Side-chain changes in a minibinder against an Lrp/AsnC family transcriptional regulator

The target is an Lrp/AsnC family transcriptional regulator with this sequence: MDKPMQKYLVLIKTRPGRGGEFWEDFQKIPDQPMNGVSIESSWSLYGYWDFLLLFQADSNENSLHFIGEVLRKVRGIAKTSTSPMTALKKFGKM

The starting design is an 88-residue minibinder: NLEYLRNASSEGAEAAGLAMLAYALQRLEGSRDEETVRELVSFLKSFERILRQFPDLQKEARFLRKMARMVEEDPEAALQELRDFFNN

The two are predicted to dock like this:
């Protein structure tokens, strides 16, 4: 039985006019940037937050390693907010 | 704005939409002040527009739009709706 991966939501605010720098660096990060971590998807947003990142990690410790050693080296980030996701539900019942 | 999407697929968009709803629930649990409401409304509307670009996610997009309106008009009702959504 495979070990369960936990999902994490990251909201990212870029510095004014620096969304392109952020994207340039971010897209160079491999989908498996380190052992036990996998980037699921990312999305551009309007409003206060500029990007949404979903990633999976096999532990909270590895999620923190990804944030601190990989994500925070990306140019153009002003602020991040990371939340673990506890619900794994599909929209299918709508 | 598609050039800023990574691993874009309908399955990925559905997962992101679900994660955004979970975030909205967590934020509304903690605060329902005007700034929180404005942030969440903008947040949900932004992603609803993305979901509408996927033909197979139209119901999901409509749900995000419904939630954005509910958060704006009655954050307490929105909180309860999200609680019900994730408990069923």
């Amino acid at each position: 039985m495979d070990k369960p991966m936990q999902k994490y939501l990251v909201l990212i605010k870029t510095r004014p006019g620096r969304g392109g720098e952020f994207w340039e660096d971010f897209q160079k990060i491999p989908d498996q940037p380190m052992n036990g971590v996998s980037i699921e998807s990312s999305w551009s947003l309007y409003g206060y937050w500029d990007f949404l990142l979903l990633f999976q990690a096999d532990s909270n410790e590895n999620s923190l390693h990804f944030i601190g050693e990989v994500l925070r080296k990306v140019r153009g980030i002003a602020k991040t907010s990371t939340s673990p996701m506890t619900a794994l539900k599909k929209f299918g019942k709508m | 704005n598609l050039e800023y999407l990574r691993n874009a697929s309908s399955e990925g968009a559905e997962a992101a939409g679900l994660a955004m709803l979970a975030y909205a629930l967590q934020r509304l649990e903690g605060s329902r002040d005007e700034e929180t409401v404005r942030e969440l409304v903008s947040f949900l509307k932004s992603f609803e527009r993305i979901l509408r670009q996927f033909p197979d996610l139209q119901k999901e997009a409509r749900f995000l739009r419904k939630m954005a309106r509910m958060v704006e008009e009655d954050p307490e009702a929105a909180l309860q709706e999200l609680r019900d959504f994730f408990n069923n």

All structures and outcomes here are computed rather than measured, so every statement about binding rests on a prediction of the interface.

The first mutant, R6D, changes the binder's N-terminal loop. Arg6 lies against target Trp23, Phe26 and Ile39, hydrogen-bonds to the backbone of Phe26 and Ile29, and forms a salt bridge with Asp31, while its own backbone bonds to target Ser42. The mutant scores far below the starting design, which remains the parent, the best design so far and the basis for the next change. No reliable pose emerges. Aspartate is probably too short to replace arginine's contacts, and it would bring a negative charge near Asp31.

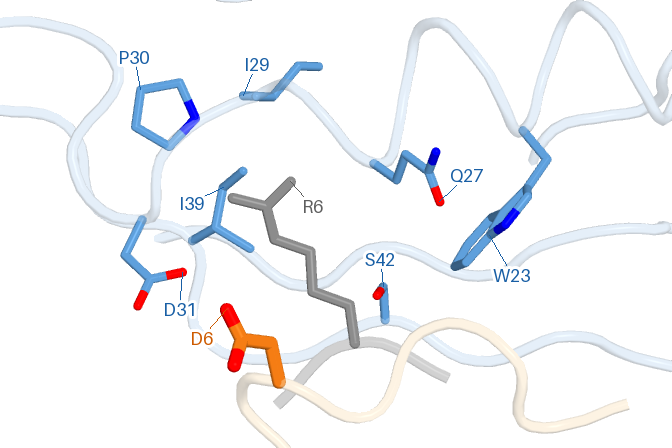
R6D with target Trp23, Ile29, Asp31 and Ser42, showing the old side chain in gray, the new one in orange and target residues in blue. Throughout, dashed lines are the polar contacts of just the one model drawn; a bond that most other predictions lack is treated as absent in the text.

L5A shortens the neighboring loop residue, a leucine that rests on target Trp43. The modelled interaction gets much stronger, and this mutant becomes the parent. Ala5 only grazes target Trp23, Ser42 and Trp43, while binder Leu2 now settles against Trp43. A small side chain here may let the loop fit more comfortably around the tryptophan.

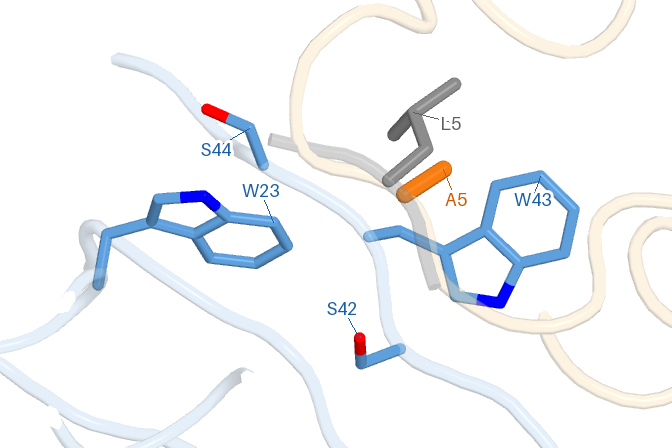
L5A with target Trp23, Ser42, Trp43 and Ser44.

R6W puts a large aromatic ring in place of the arginine that contacts target Trp23, Phe26 and Asp31. It scores far below the parent, and the binder cannot be placed with confidence. Bulk alone appears insufficient, since tryptophan offers a broad nonpolar surface but cannot reproduce arginine's salt bridge or its array of hydrogen bonds.

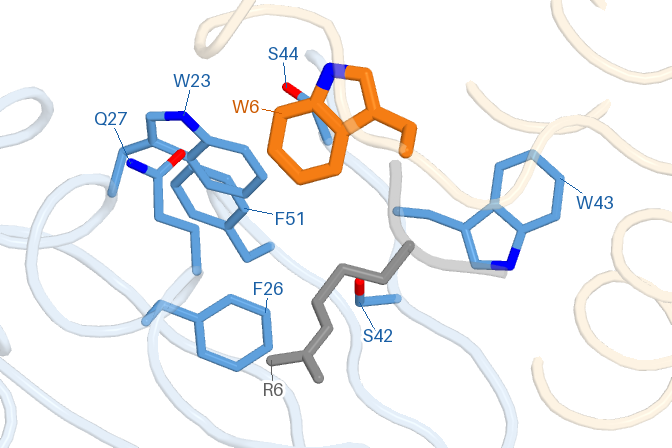
R6W with target Trp23, Phe26, Ser42 and Phe51.

In helix 2, S46Y replaces a serine that sits against target Leu45 and Tyr46 and hydrogen-bonds to the latter's backbone. The modelled interaction becomes much weaker. The new tyrosine bonds to the backbone of target Ser44 instead. Binder Tyr4, Asn7 and Ala19 pick up packing contacts, but Arg6 loses a hydrogen bond to target Ser42, Asn7 loses one to target Asp31, and Leu18 leaves target Lys90. Such scattered effects suggest that the ring shifts the whole binder.

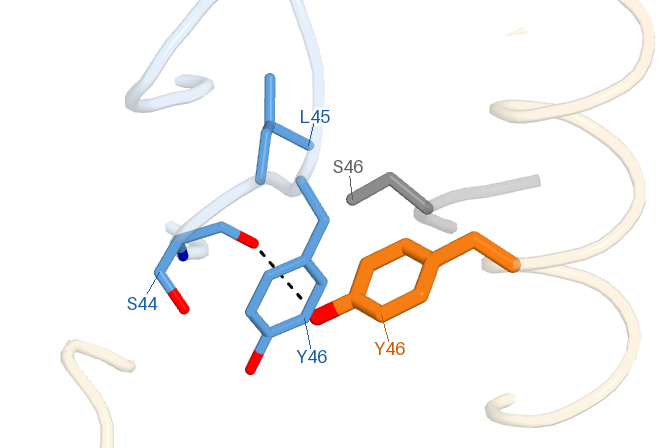
S46Y with target Ser44, Leu45 and Tyr46.

A13V enlarges a helix 1 alanine that touches target Trp43. This mutant falls far below the parent and has no dependable bound pose. The space beside the tryptophan probably admits little more than a methyl group.

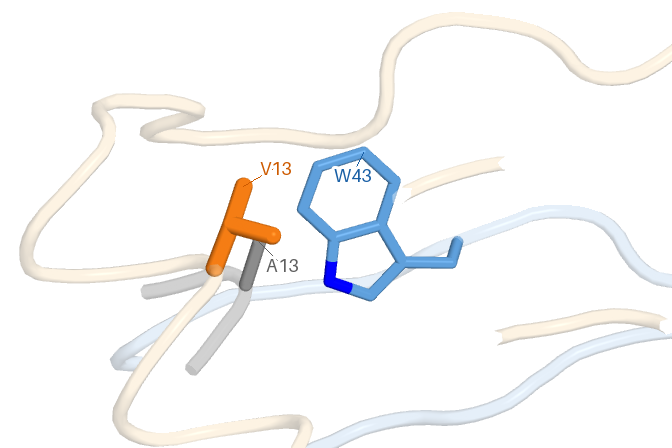
A13V with target Trp43.

R6S places a small polar residue where arginine reaches target Asp31 and the backbone of Phe26 and Ile29. The predicted interaction is much weaker, and the binder's position on the target is uncertain. Serine can form hydrogen bonds, but it is uncharged and probably cannot span the distance to these partners.

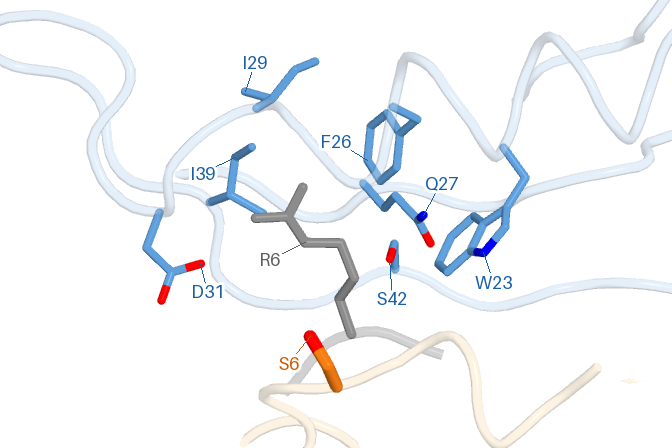
R6S with target Trp23, Phe26, Ile29 and Asp31.

S42A removes the hydroxyl from binder Ser42 in helix 2, which hydrogen-bonds to the backbone of target Tyr46. The mutant scores below the parent. Ala42 makes only faint contact with target Tyr46 and Gly47, and the missing bond to this target loop is the likely cost.

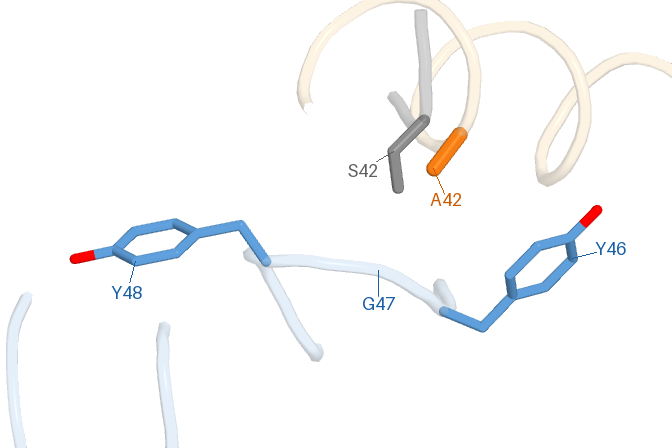
S42A with target Tyr46, Gly47 and Tyr48.

F43L changes the adjacent binder residue, whose ring lies on a hydrophobic patch formed by target Leu11, Leu45 and Leu52. The modelled interaction gets stronger, and the change joins L5A in the parent. Leu43 retains only the contact with Leu11, while binder Leu18 gains one with target Lys89. The reduced local packing does not explain the improvement, although a smaller hydrophobic residue may let the helices seat better.

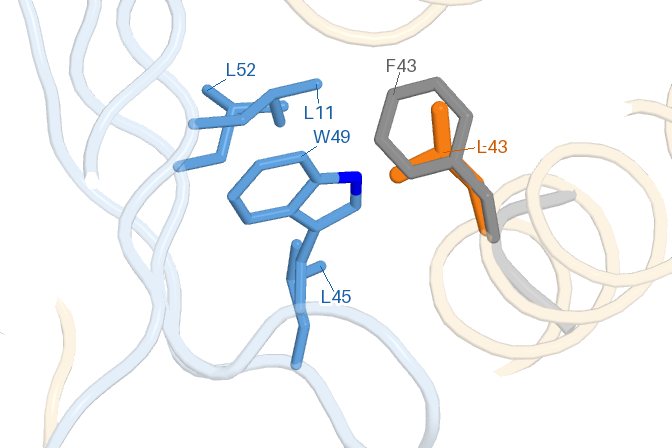
F43L with target Leu11, Leu45, Trp49 and Leu52.

One turn along helix 2, F47M replaces a phenylalanine that meets target Trp43 and Leu52. The mutant scores about level with the parent and is not kept. Met47 just brushes Leu52, and binder Met20 gains a contact with target Leu11. Packing elsewhere on the hydrophobic surface may make up for the lost ring.

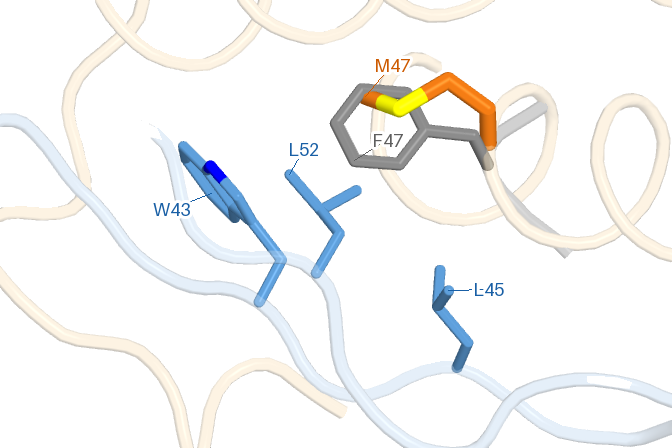
F47M with target Trp43, Leu45 and Leu52.

F54W enlarges an aromatic residue in the loop after helix 2, where it touches target Trp43. The modelled interaction is essentially unchanged, and the parent stands. Trp54 has no consistent contact with the target, which suggests that the phenylalanine's contact contributes little.

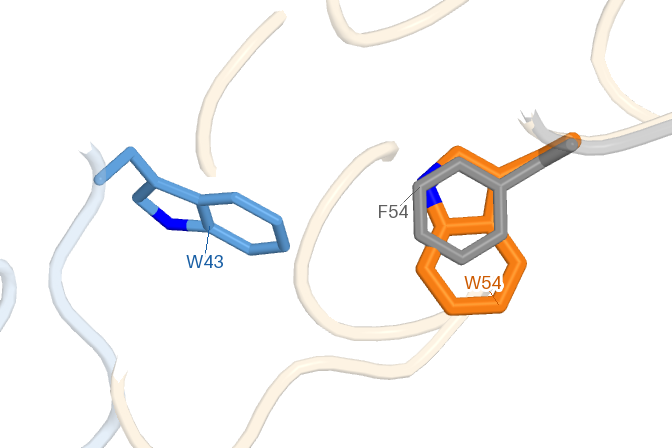
F54W with target Trp43.

In helix 4, F86M changes a residue whose backbone hydrogen-bonds to target Lys89. Mutant and parent score about the same, so Phe86 stays. Met86 is only marginally in touch with Lys89, and neither the original bond nor the ring seems decisive.

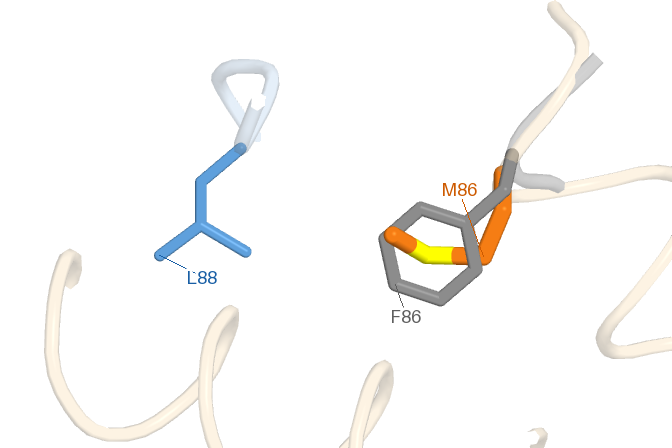
F86M with target Leu88.

A22R introduces a long, positively charged side chain into helix 1, where alanine scarcely reaches target Met85. The prediction hardly moves, and the change is not carried forward. Arg22 does lie against Met85, so there appears to be room for a longer residue, but this added packing brings no evident benefit.

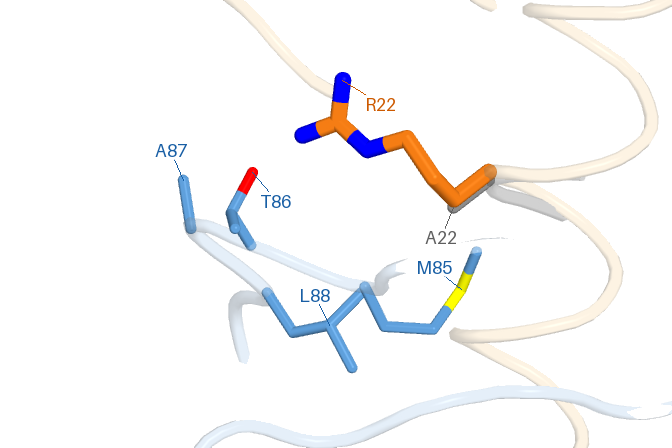
A22R with target Met85, Thr86, Ala87 and Leu88.

E60I exchanges a helix 3 glutamate that leans on target Phe91 for a branched hydrophobic residue. It scores on a par with the parent, which is retained. Ile60 finds no lasting target contact. Binder Glu14 parts from target Phe91 and Leu18 from target Lys89 and Lys90, while binder Ala22 meets target Leu88. The target's C-terminal stretch seems to tolerate more than one packing arrangement.

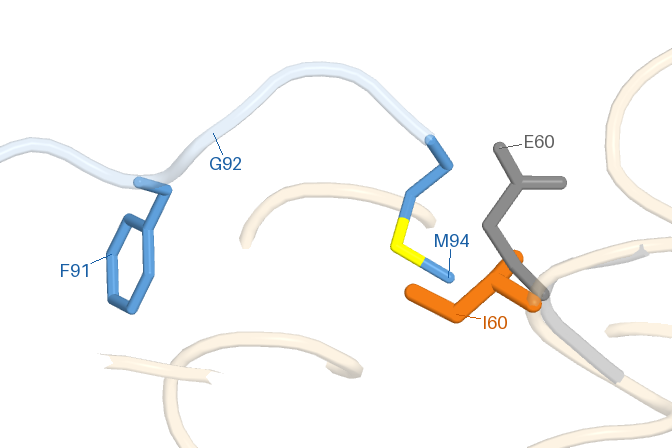
E60I with target Phe91, Gly92 and Met94.

Back in the binder's N-terminal loop, N7G removes a side chain that hydrogen-bonds to target Asp31 and the backbone of Glu40. The modelled interaction stays about as strong, and the parent keeps Asn7. Gly7 only skims target Glu40, Ser41 and Trp43. The asparagine's bonds may be worth little more than those the same groups could make with water.

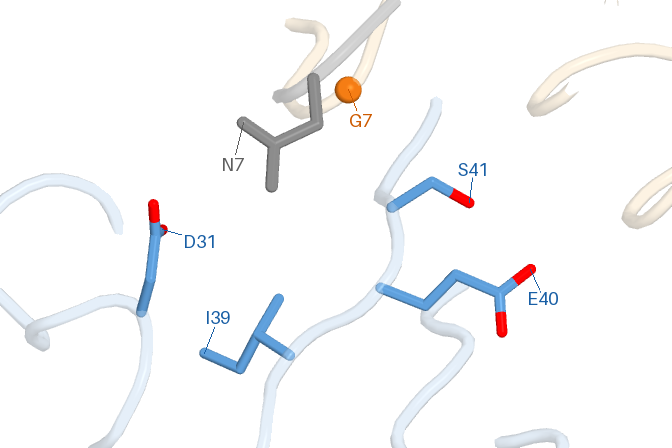
N7G with target Asp31, Ile39, Glu40 and Ser41.

R6N substitutes a short, neutral amide for the arginine, which in this parent lies against target Trp23, Phe26 and Ser42 and keeps its hydrogen bonds and salt bridge. The mutant scores below the parent. Asn6 preserves the bonds from its backbone to target Ser42, but none of the side-chain contacts. Binder Asn7 also loses its bond to target Glu40, and Phe47 its contact with target Leu52. Backbone pairing apparently cannot replace arginine's reach and charge. The drop is smaller than for the other changes at this position, but the parent differs too, so asparagine need not be the reason.

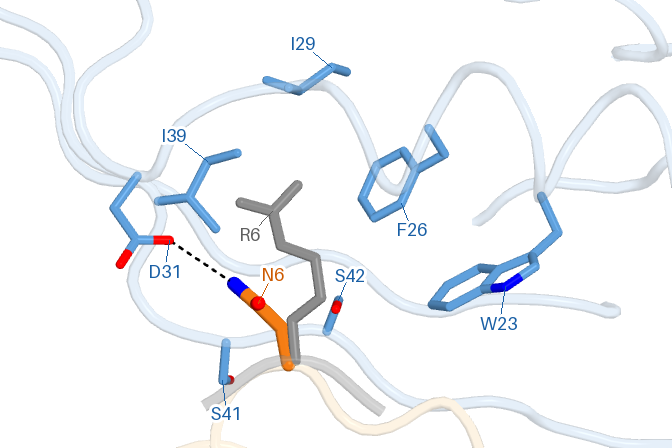
R6N with target Trp23, Phe26, Asp31 and Ser42.

L18V shortens a helix 1 leucine that nestles against target Lys89, Lys90 and Phe91. There is no appreciable difference from the parent, and leucine is kept. Val18 touches the same residues as well as target Leu88, so either aliphatic side chain seems able to support this loop.

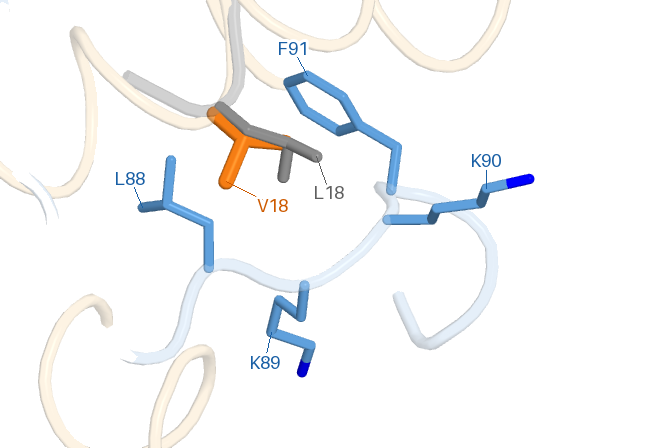
L18V with target Leu88, Lys89, Lys90 and Phe91.

A22E puts an acidic side chain in place of the helix 1 alanine that lightly touches target Met85. It scores above the parent and is carried forward. Glu22 lies along target Met85, Thr86 and Ala87, and hydrogen-bonds to the backbone of Thr86 and Ala87 and to the Thr86 side chain. Binder Gln26 also gains a bond to the backbone of target Pro84, and binder Phe86 a contact with Ala87. A carboxylate can accept hydrogen bonds from backbone NH groups, whereas arginine's side chain is a donor, which plausibly explains why the two changes fare differently.

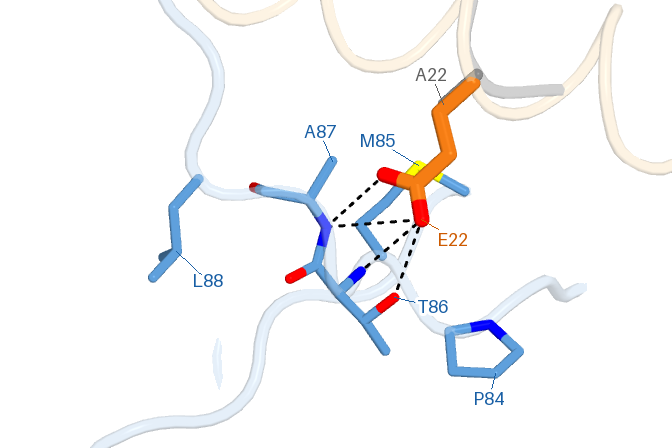
A22E with target Pro84, Met85, Thr86 and Ala87.

A13L places leucine where the helix 1 alanine rests on target Trp43. The modelled interaction gets weaker, and the alanine stays. Leu13 still touches Trp43, and binder Tyr4 gains backbone pairing with target Ser44 and contacts with Ser44 and Phe51. However, binder Arg6 loses its packing and a hydrogen bond with target Ser42, and binder Ala19 leaves target Leu54. Since leucine suits helices well, size is the likelier problem it shares with valine, with the extra bulk displacing nearby parts of the binder.

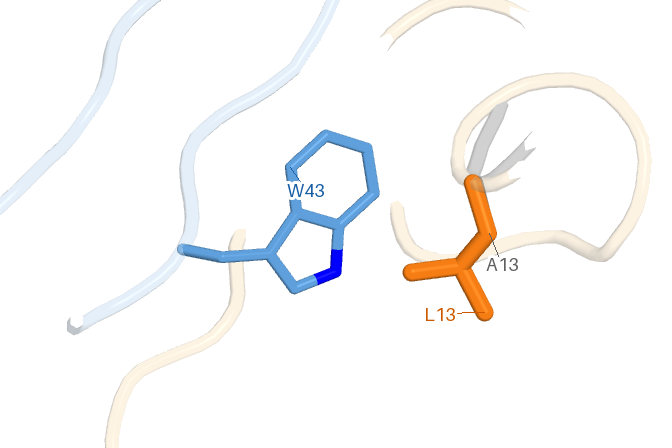
A13L with target Trp43.

The best design overall is L5A+F43L+A22E, which scores far above the starting design and has a confidently predicted interface. Its sequence is: NLEYARNASSEGAEAAGLAMLEYALQRLEGSRDEETVRELVSLLKSFERILRQFPDLQKEARFLRKMARMVEEDPEAALQELRDFFNN

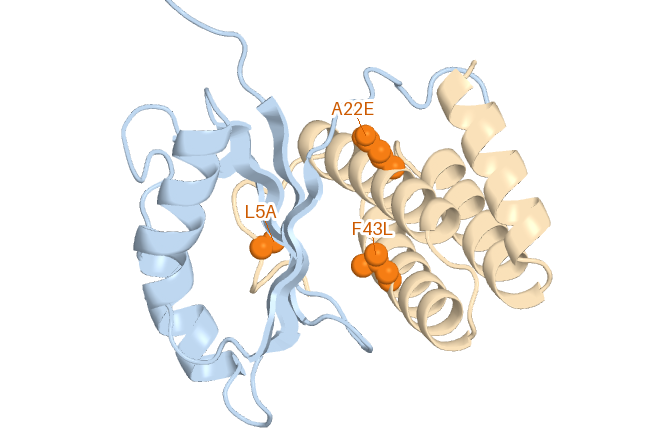
The final complex, with the target in pale blue, the binder in pale orange and the side chains changed by L5A+F43L+A22E as orange spheres.

Against this target, the predictions favor a binder anchored by arginine at position 6, which combines packing against target Trp23 and Phe26 with hydrogen bonds to the target backbone and a salt bridge to Asp31. Around target Trp43 they favor alanine at binder positions 5 and 13, and beside target Leu11 they favor leucine over phenylalanine at position 43. The backbone of the target's loops is best met by polar side chains: serines at binder positions 42 and 46 for target Tyr46, and glutamate at position 22 for target Thr86 and Ala87. Binder positions 7, 18, 47, 54, 60 and 86 each tolerate the one change tried there, without a predicted gain. The changes to avoid, by these predictions, are replacing Arg6, removing the hydroxyl at position 42, and placing bulky side chains at positions 5, 13 or 46.